Student: The target is an NADH:flavin oxidoreductase/NADH oxidase N-terminal domain-containing protein from Bacillota.

Target sequence: MPTLFEEVKIGNLELKNRVVTAPMGFAYTDPDGGYSERQIEYYVERARGGFGLIYPTATMVTTEFEPAPMPNVLENYSQATRLAMLCEKVHHYGAKVCVQLSLGLGRVSFIDPYTAPKSASEIPSFFFPNLICTPYTKEEIKFLVQKFGNAARLAQNAGADAIEIHAYGGYLIDQFLTPLWNKRTDEYGGSL

Starting binder: SFRERRLPIEIKNPNANDAEIYVSADGITIRVFFNKKGDGKPTELEEGFTDETVEDDDDKKIRIVKNEDGDVILEIIIDKDKKTMPIIFRR

Co-folded model of the target and the binder:
Amino acid sequence: MPTLFEEVKIGNLELKNRVVTAPMGFAYTDPDGGYSERQIEYYVERARGGFGLIYPTATMVTTEFEPAPMPNVLENYSQATRLAMLCEKVHHYGAKVCVQLSLGLGRVSFIDPYTAPKSASEIPSFFFPNLICTPYTKEEIKFLVQKFGNAARLAQNAGADAIEIHAYGGYLIDQFLTPLWNKRTDEYGGSL
Amino acid sequence: SFRERRLPIEIKNPNANDAEIYVSADGITIRVFFNKKGDGKPTELEEGFTDETVEDDDDKKIRIVKNEDGDVILEIIIDKDKKTMPIIFRR
């Protein structure tokens, strides 16, 4: 079996650390999804400890469609200001910041036992398979894409050194890319 | 017949110059640096995957990532004139 050290040396292990479990991110965010003082202190400690690249918890580009088990949100100026504080403090110790931006969890989003999440198409929700996801409309997809661009701009202006986009893990992007989950017949879909 | 899936993401960033791409059995990770001297890891691709620059001129740089079967799975366009970076996931 690979050692923990080998996983730390591989970007895959960094992704696991950057995918701070949703419960942990949920527990530490400000009420609006912003980067709380506690979150900032946690990441600054890692920069002070000599880490060269800091990955805050996964950050959603909008809460319009997923109320979220609460990774951070980067959608407005107030949230961007707190990210700027994180970046400034991390940069003080010579480290850099990379923000993982998420379009959403899609079918994996947990709302409650009675509310289906949204996905690429009408597929079972992950937590409650009897609930069938509501497909994103074309207009909603364009809105998500616009929000991603907005979040990337906010991250850059806040002083982040990079962003990351993840198309894996069975989350929303992956649900659009996988024939098992994407049953659409429009320009965003196309498996038989 | 198999439809081409598209999920275009666009980054509006006057300083976005390039991206690092990581492809594994589990999926795709793209890291976009906001300056030329990114400290990110080199592009890491699974065996059989390719990352080719198919256009690189004063106006535009286009990179195409293909899987082991030769299918285009990712297209990254760096539009130097509009200062945007469309990232188009395909399948």

Tutor: Each structure and each effect here comes from a model's prediction, not from measurement.

Student: The binder's strand residue Ile87 grazes the target's Ile165. What's tryptophan in its place likely to do to binding?

Tutor: Likely diminish it greatly. The model finds no reliable pose, perhaps because the large ring doesn't fit.

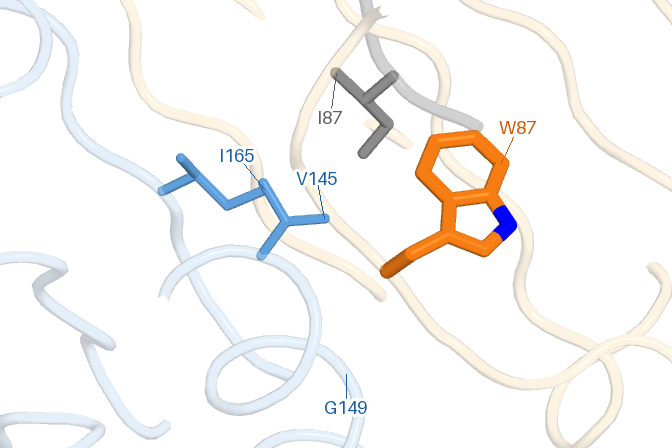
Tryptophan in place of Ile87, overlaid on the earlier pose near Val145, Gly149 and Ile165, with the old side chain gray, the new orange and target residues blue. The close-ups each come from a single predicted structure, whose polar contacts are dashed; the text follows the consensus of the predictions, so the two can differ.

Student: Loop residue Glu10 brushes the target's Val145 and Gly149. Tell me whether lysine in its place affects binding.

Tutor: It seems to: predicted binding weakens sharply, with no convincing pose. The charge reverses, but such faint contacts don't explain the loss.

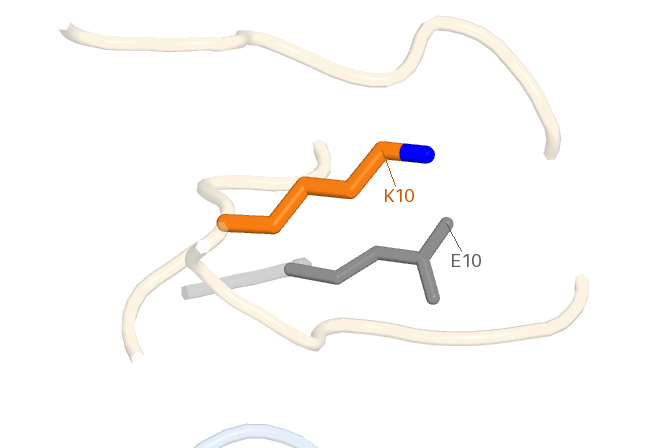
Lysine in place of Glu10, with no target residue close enough to draw.

Student: Loop residue Phe34 packs against the target's Gln156, Ala162 and Ile163, and hydrogen-bonds backbone to backbone with Asp161. Suppose histidine replaced it. Would the binder be poorer?

Tutor: Yes, much poorer in the prediction, with no dependable pose. A smaller, polar ring probably suits this largely nonpolar patch less well.

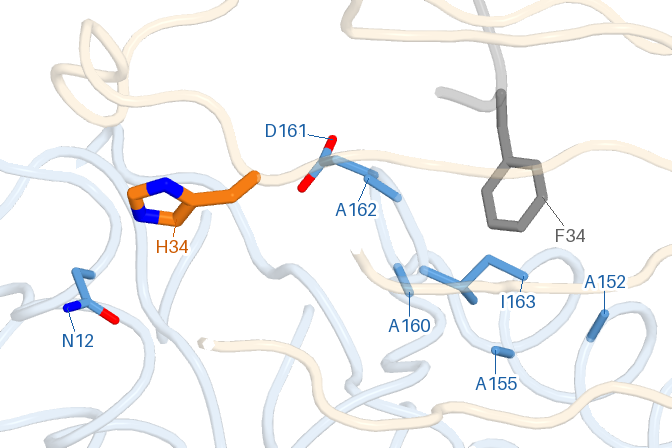
Histidine in place of Phe34, overlaid on the earlier pose near the target's Asp161, Ala162 and Ile163.

Student: Loop residue Asp26 just reaches the target's Tyr168. Should tyrosine in its place go into affinity maturation?

Tutor: No; it's predicted to undermine binding badly, leaving no credible pose. The loop may need a small or charged residue.

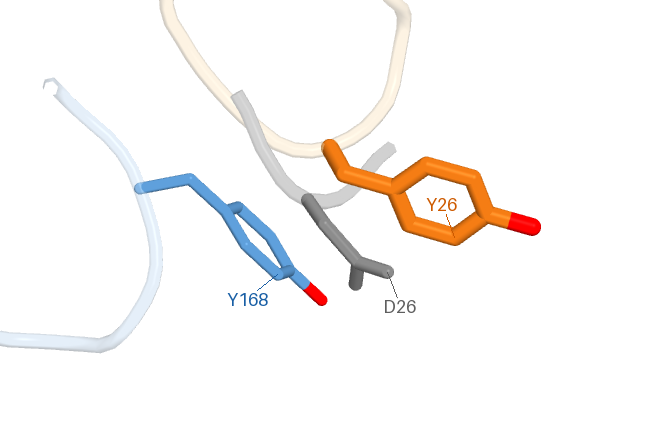
Tyrosine in place of Asp26, beside the target's Tyr168.

Student: Strand residue Arg90 lightly touches the target's Leu177. What's tyrosine in its place likely to do?

Tutor: Likely enhance binding, so this variant becomes the running best. Tyr90 also only grazes Leu177. The binder's Phe33 gains the target's Asn12 and Leu13, while its Arg5 loses Leu177, Asn182 and Gly189. The benefit may be indirect, since tyrosine generally suits strands.

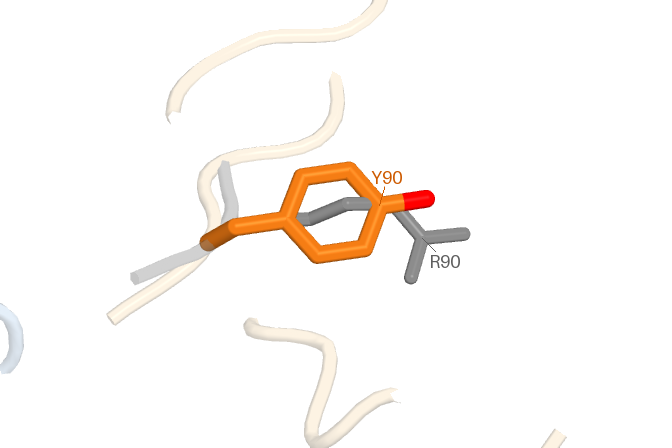
Tyrosine in place of Arg90, with no target residue close enough to draw.

Student: With Tyr90 kept, Asp26 skims the target's Tyr168 and Gly169. Tell me whether phenylalanine in its place affects binding.

Tutor: It seems to: modelled binding weakens. Phe26 only brushes Tyr168, and the binder's Val32, Phe33 and Phe89 lose packing against the target's Ile163, Asn12 and Ile173, respectively. Both aromatics fare poorly here, suggesting that bulk or the lost charge disturbs the loop.

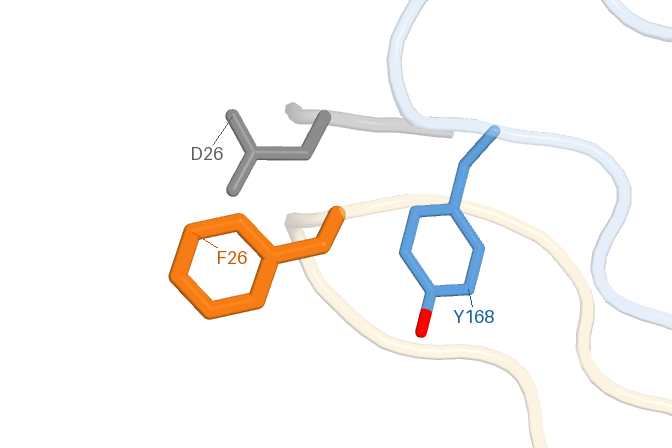
Phenylalanine in place of Asp26, beside the target's Tyr168.

Student: Strand residue Arg5 now rests against the target's Ser191. Suppose isoleucine replaced it. Would the binder be poorer?

Tutor: No, a far better one by prediction, and the new running best. The pose shifts and Ile5 packs against the target's Phe176. The binder's Leu7, Pro8 and Ile9 trade the target's Phe176, Tyr188 and Leu103 for Phe148, Val145 and Ala152. A nonpolar side chain plausibly helps this stretch settle against the hydrophobic helix faces.

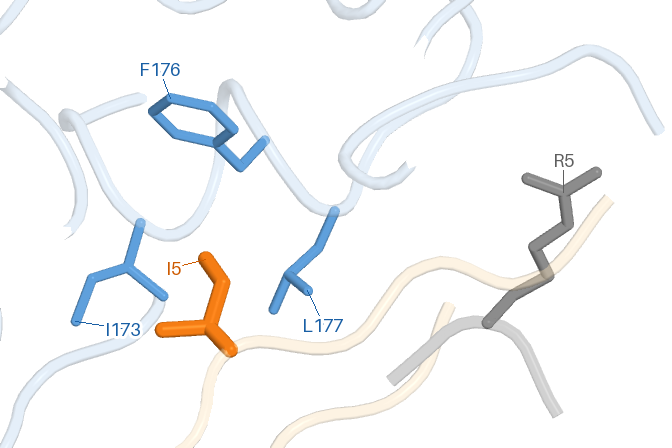
Isoleucine in place of Arg5 near the target's Ile173, Phe176 and Leu177, with the old binder overlaid on the new pose.

Student: Now carrying Ile5 and Tyr90, the binder has loop residue Ile9 against the target's Phe148 and Ala152. Should valine in its place go into maturation?

Tutor: Optional; predicted binding is about the same, so Ile9 stays. Val9 lightly touches both residues and Ile163, and the binder's Phe2 gains the target's Glu187. A snug fit here seems dispensable.

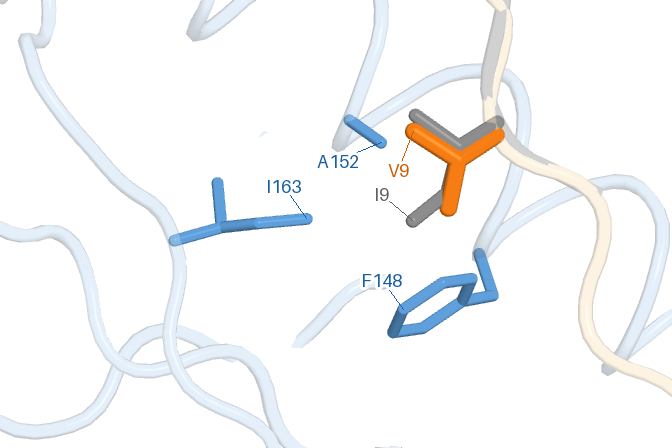
Valine in place of Ile9, near the target's Phe148, Ala152 and Ile163.

Student: Phe34 still meets the target's Gln156, Ala162, Ile163 and the Asp161 backbone. What's isoleucine in its place likely to do?

Tutor: Likely diminish binding severely; no trustworthy pose emerges. Taken with histidine, this suggests the site wants a ring that is also nonpolar.

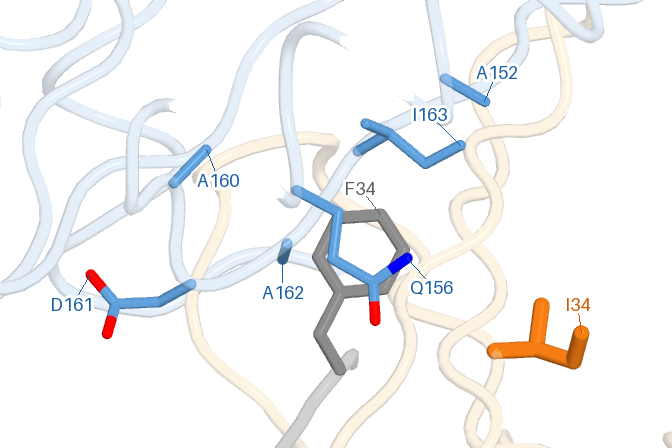
Isoleucine in place of Phe34, overlaid on the earlier pose near the target's Gln156, Ala162 and Ile163.

Student: Strand residue Arg31 forms salt bridges with the target's Glu14 and Glu164, hydrogen-bonds to Tyr55 and packs against Cys98 and Ala162. Tell me whether methionine in its place affects binding.

Tutor: It seems to: computed binding drops steeply. Met31 still packs against Cys98 and Glu164 but loses the salt bridges and hydrogen bond. Despite some new packing nearby, the binder's Lys12, Asp26 and Ile28 also lose hydrogen bonds to the target. This acidic spot probably needs the positive charge.

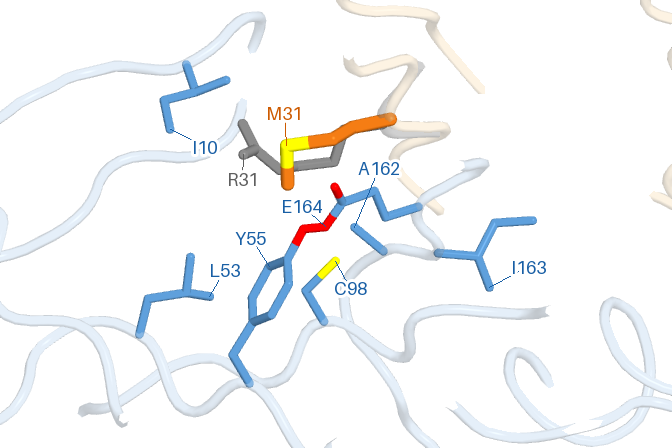
Methionine in place of Arg31, near the target's Tyr55, Cys98 and Glu164.

Student: Strand residue Val32 pairs its backbone with the target's Ile163. Suppose methionine replaced it. Would the binder be poorer?

Tutor: Yes, a poorer one in the model. Met32 keeps the pairing and adds packing against Ile163, but the binder's Asp26 loses its backbone bond to the target's Gly169. Branched valine may hold the strand in shape better.

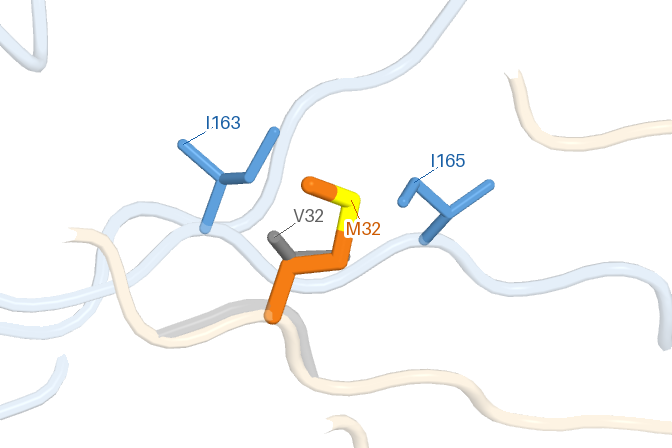
Methionine in place of Val32, near the target's Ile163 and Ile165.

Student: Tyr90 only grazes the target's Leu177. Should leucine in its place go into maturation?

Tutor: No; it's expected to undermine binding heavily. Leu90 makes no lasting target contact, the pose shifts, and the binder's Ile9 leaves the target's Ala152. Tyrosine outdoes both arginine and leucine, perhaps by supporting the binder's fold, though the contacts don't show why.

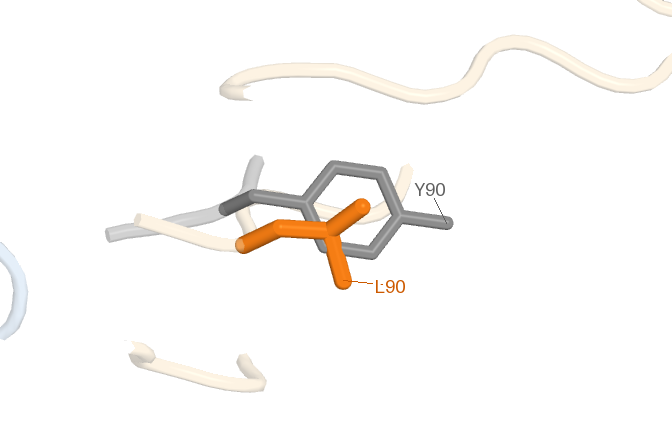
Leucine in place of Tyr90, with no target residue close enough to draw.

Student: Strand residue Ile28 pairs its backbone with the target's Ala167. What's serine in its place likely to do?

Tutor: Likely diminish binding a great deal. Ser28 keeps the pairing and packs against the target's Tyr168, and other contacts appear, but the binder's Asp26 again loses its bond to Gly169. Small, polar serine may support this end of the strand less well.

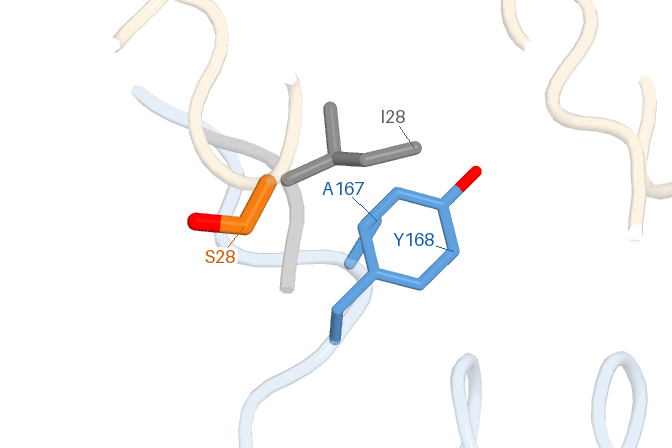
Serine in place of Ile28, near the target's Ala167 and Tyr168.

Student: Back to Ile9, against the target's Phe148 and Ala152. Tell me whether methionine in its place affects binding.

Tutor: It doesn't appear to in the prediction, and Ile9 stays. Met9 packs against Ala152 alone. As with valine, the position seems tolerant of different nonpolar shapes.

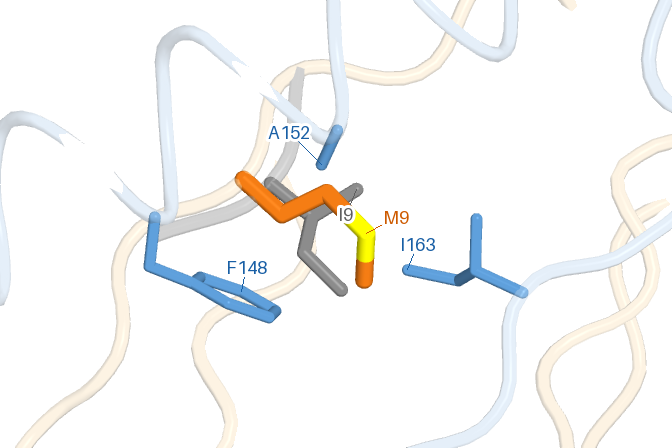
Methionine in place of Ile9, near the target's Phe148, Ala152 and Ile163.

Student: Loop residue Pro8 sits against the target's Val145. Suppose leucine replaced it. Would the binder be poorer?

Tutor: Yes, predicted to be poorer. Leu8 barely reaches Val145 and the pose shifts. The binder's Arg6 and Leu7 find new partners, but Ile5, Leu7 and Ile9 lose the target's Phe176, Phe148 and Ala152. Proline's rigidity probably positions its neighbors.

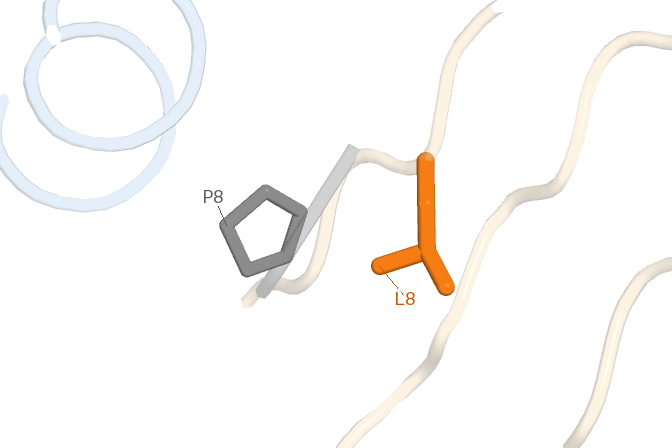
Leucine in place of Pro8, with the old binder overlaid on the new pose and no target residue close enough to draw.

Student: Strand residue Phe89 packs against the target's Ile165, Ala167 and Leu177. Should serine in its place go into maturation?

Tutor: No; modelled binding suffers greatly, and no reliable pose remains. Serine presumably leaves this hydrophobic patch unfilled.

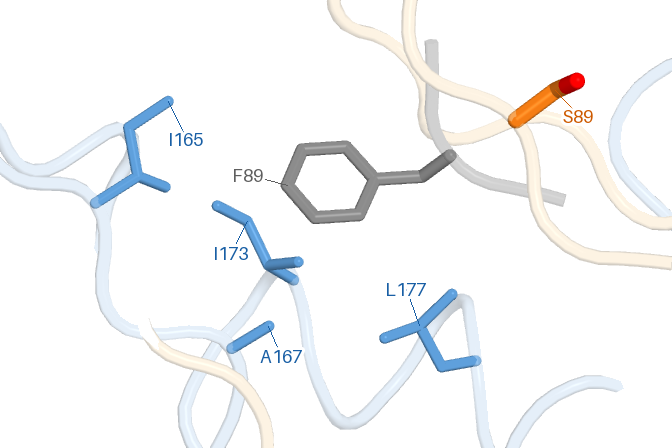
Serine in place of Phe89, near the target's Ile165, Ala167, Ile173 and Leu177.

Student: What's phenylalanine in place of Pro8, which rests on the target's Val145, likely to do?

Tutor: Likely diminish binding sharply. Phe8 only skims Val145 and the pose shifts. The binder's Leu7 and Ile11 gain the target's Ile173 and Ala152, but the contacts lost with leucine go again. Extra nonpolar bulk apparently can't replace proline's shape.

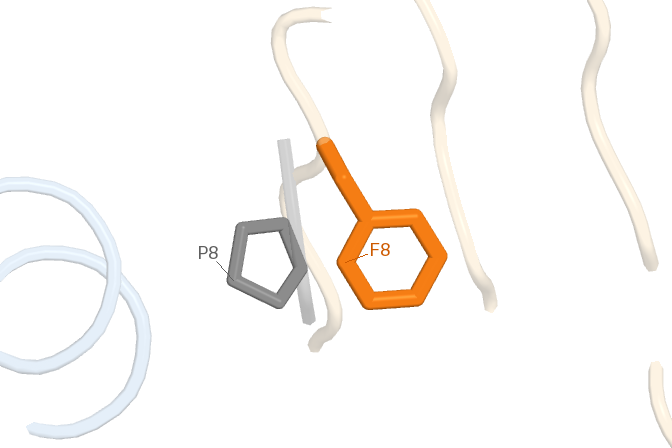
Phenylalanine in place of Pro8, with the old binder overlaid on the new pose and no target residue close enough to draw.

Student: Which design is best overall?

Tutor: The one with isoleucine in place of Arg5 and tyrosine in place of Arg90. Its modelled interface is confident, and it's predicted to bind far better than the start.

Final binder: SFREIRLPIEIKNPNANDAEIYVSADGITIRVFFNKKGDGKPTELEEGFTDETVEDDDDKKIRIVKNEDGDVILEIIIDKDKKTMPIIFYR

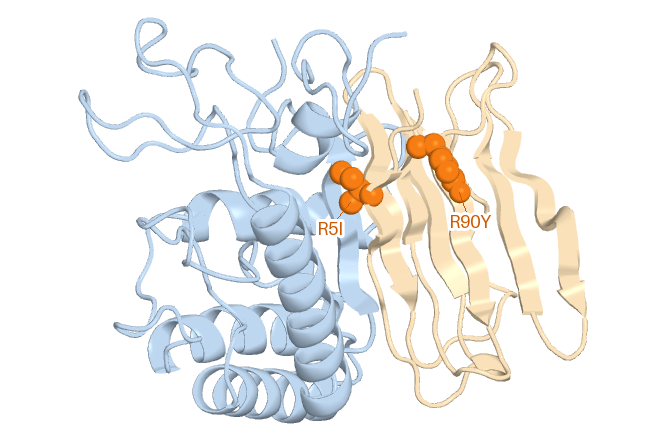
The final complex, with the target pale blue, the binder pale orange and the changed side chains as orange spheres.

Student: So what does this target want from a binder?

Tutor: The predictions favor a strand whose backbone pairs with the target's Ile163, Ile165 and Ala167, with branched nonpolar residues at binder positions 28 and 32. They favor arginine at 31 for the target's Glu14 and Glu164, and phenylalanines at 34 and 89 for its nonpolar patches. Against the helices, they favor isoleucine at 5, proline at 8, and isoleucine, valine or methionine at 9.

Light contact doesn't make a position free to change: the predictions also favor keeping Tyr90, and disfavor aromatics at 26, tryptophan at 87 and lysine at 10.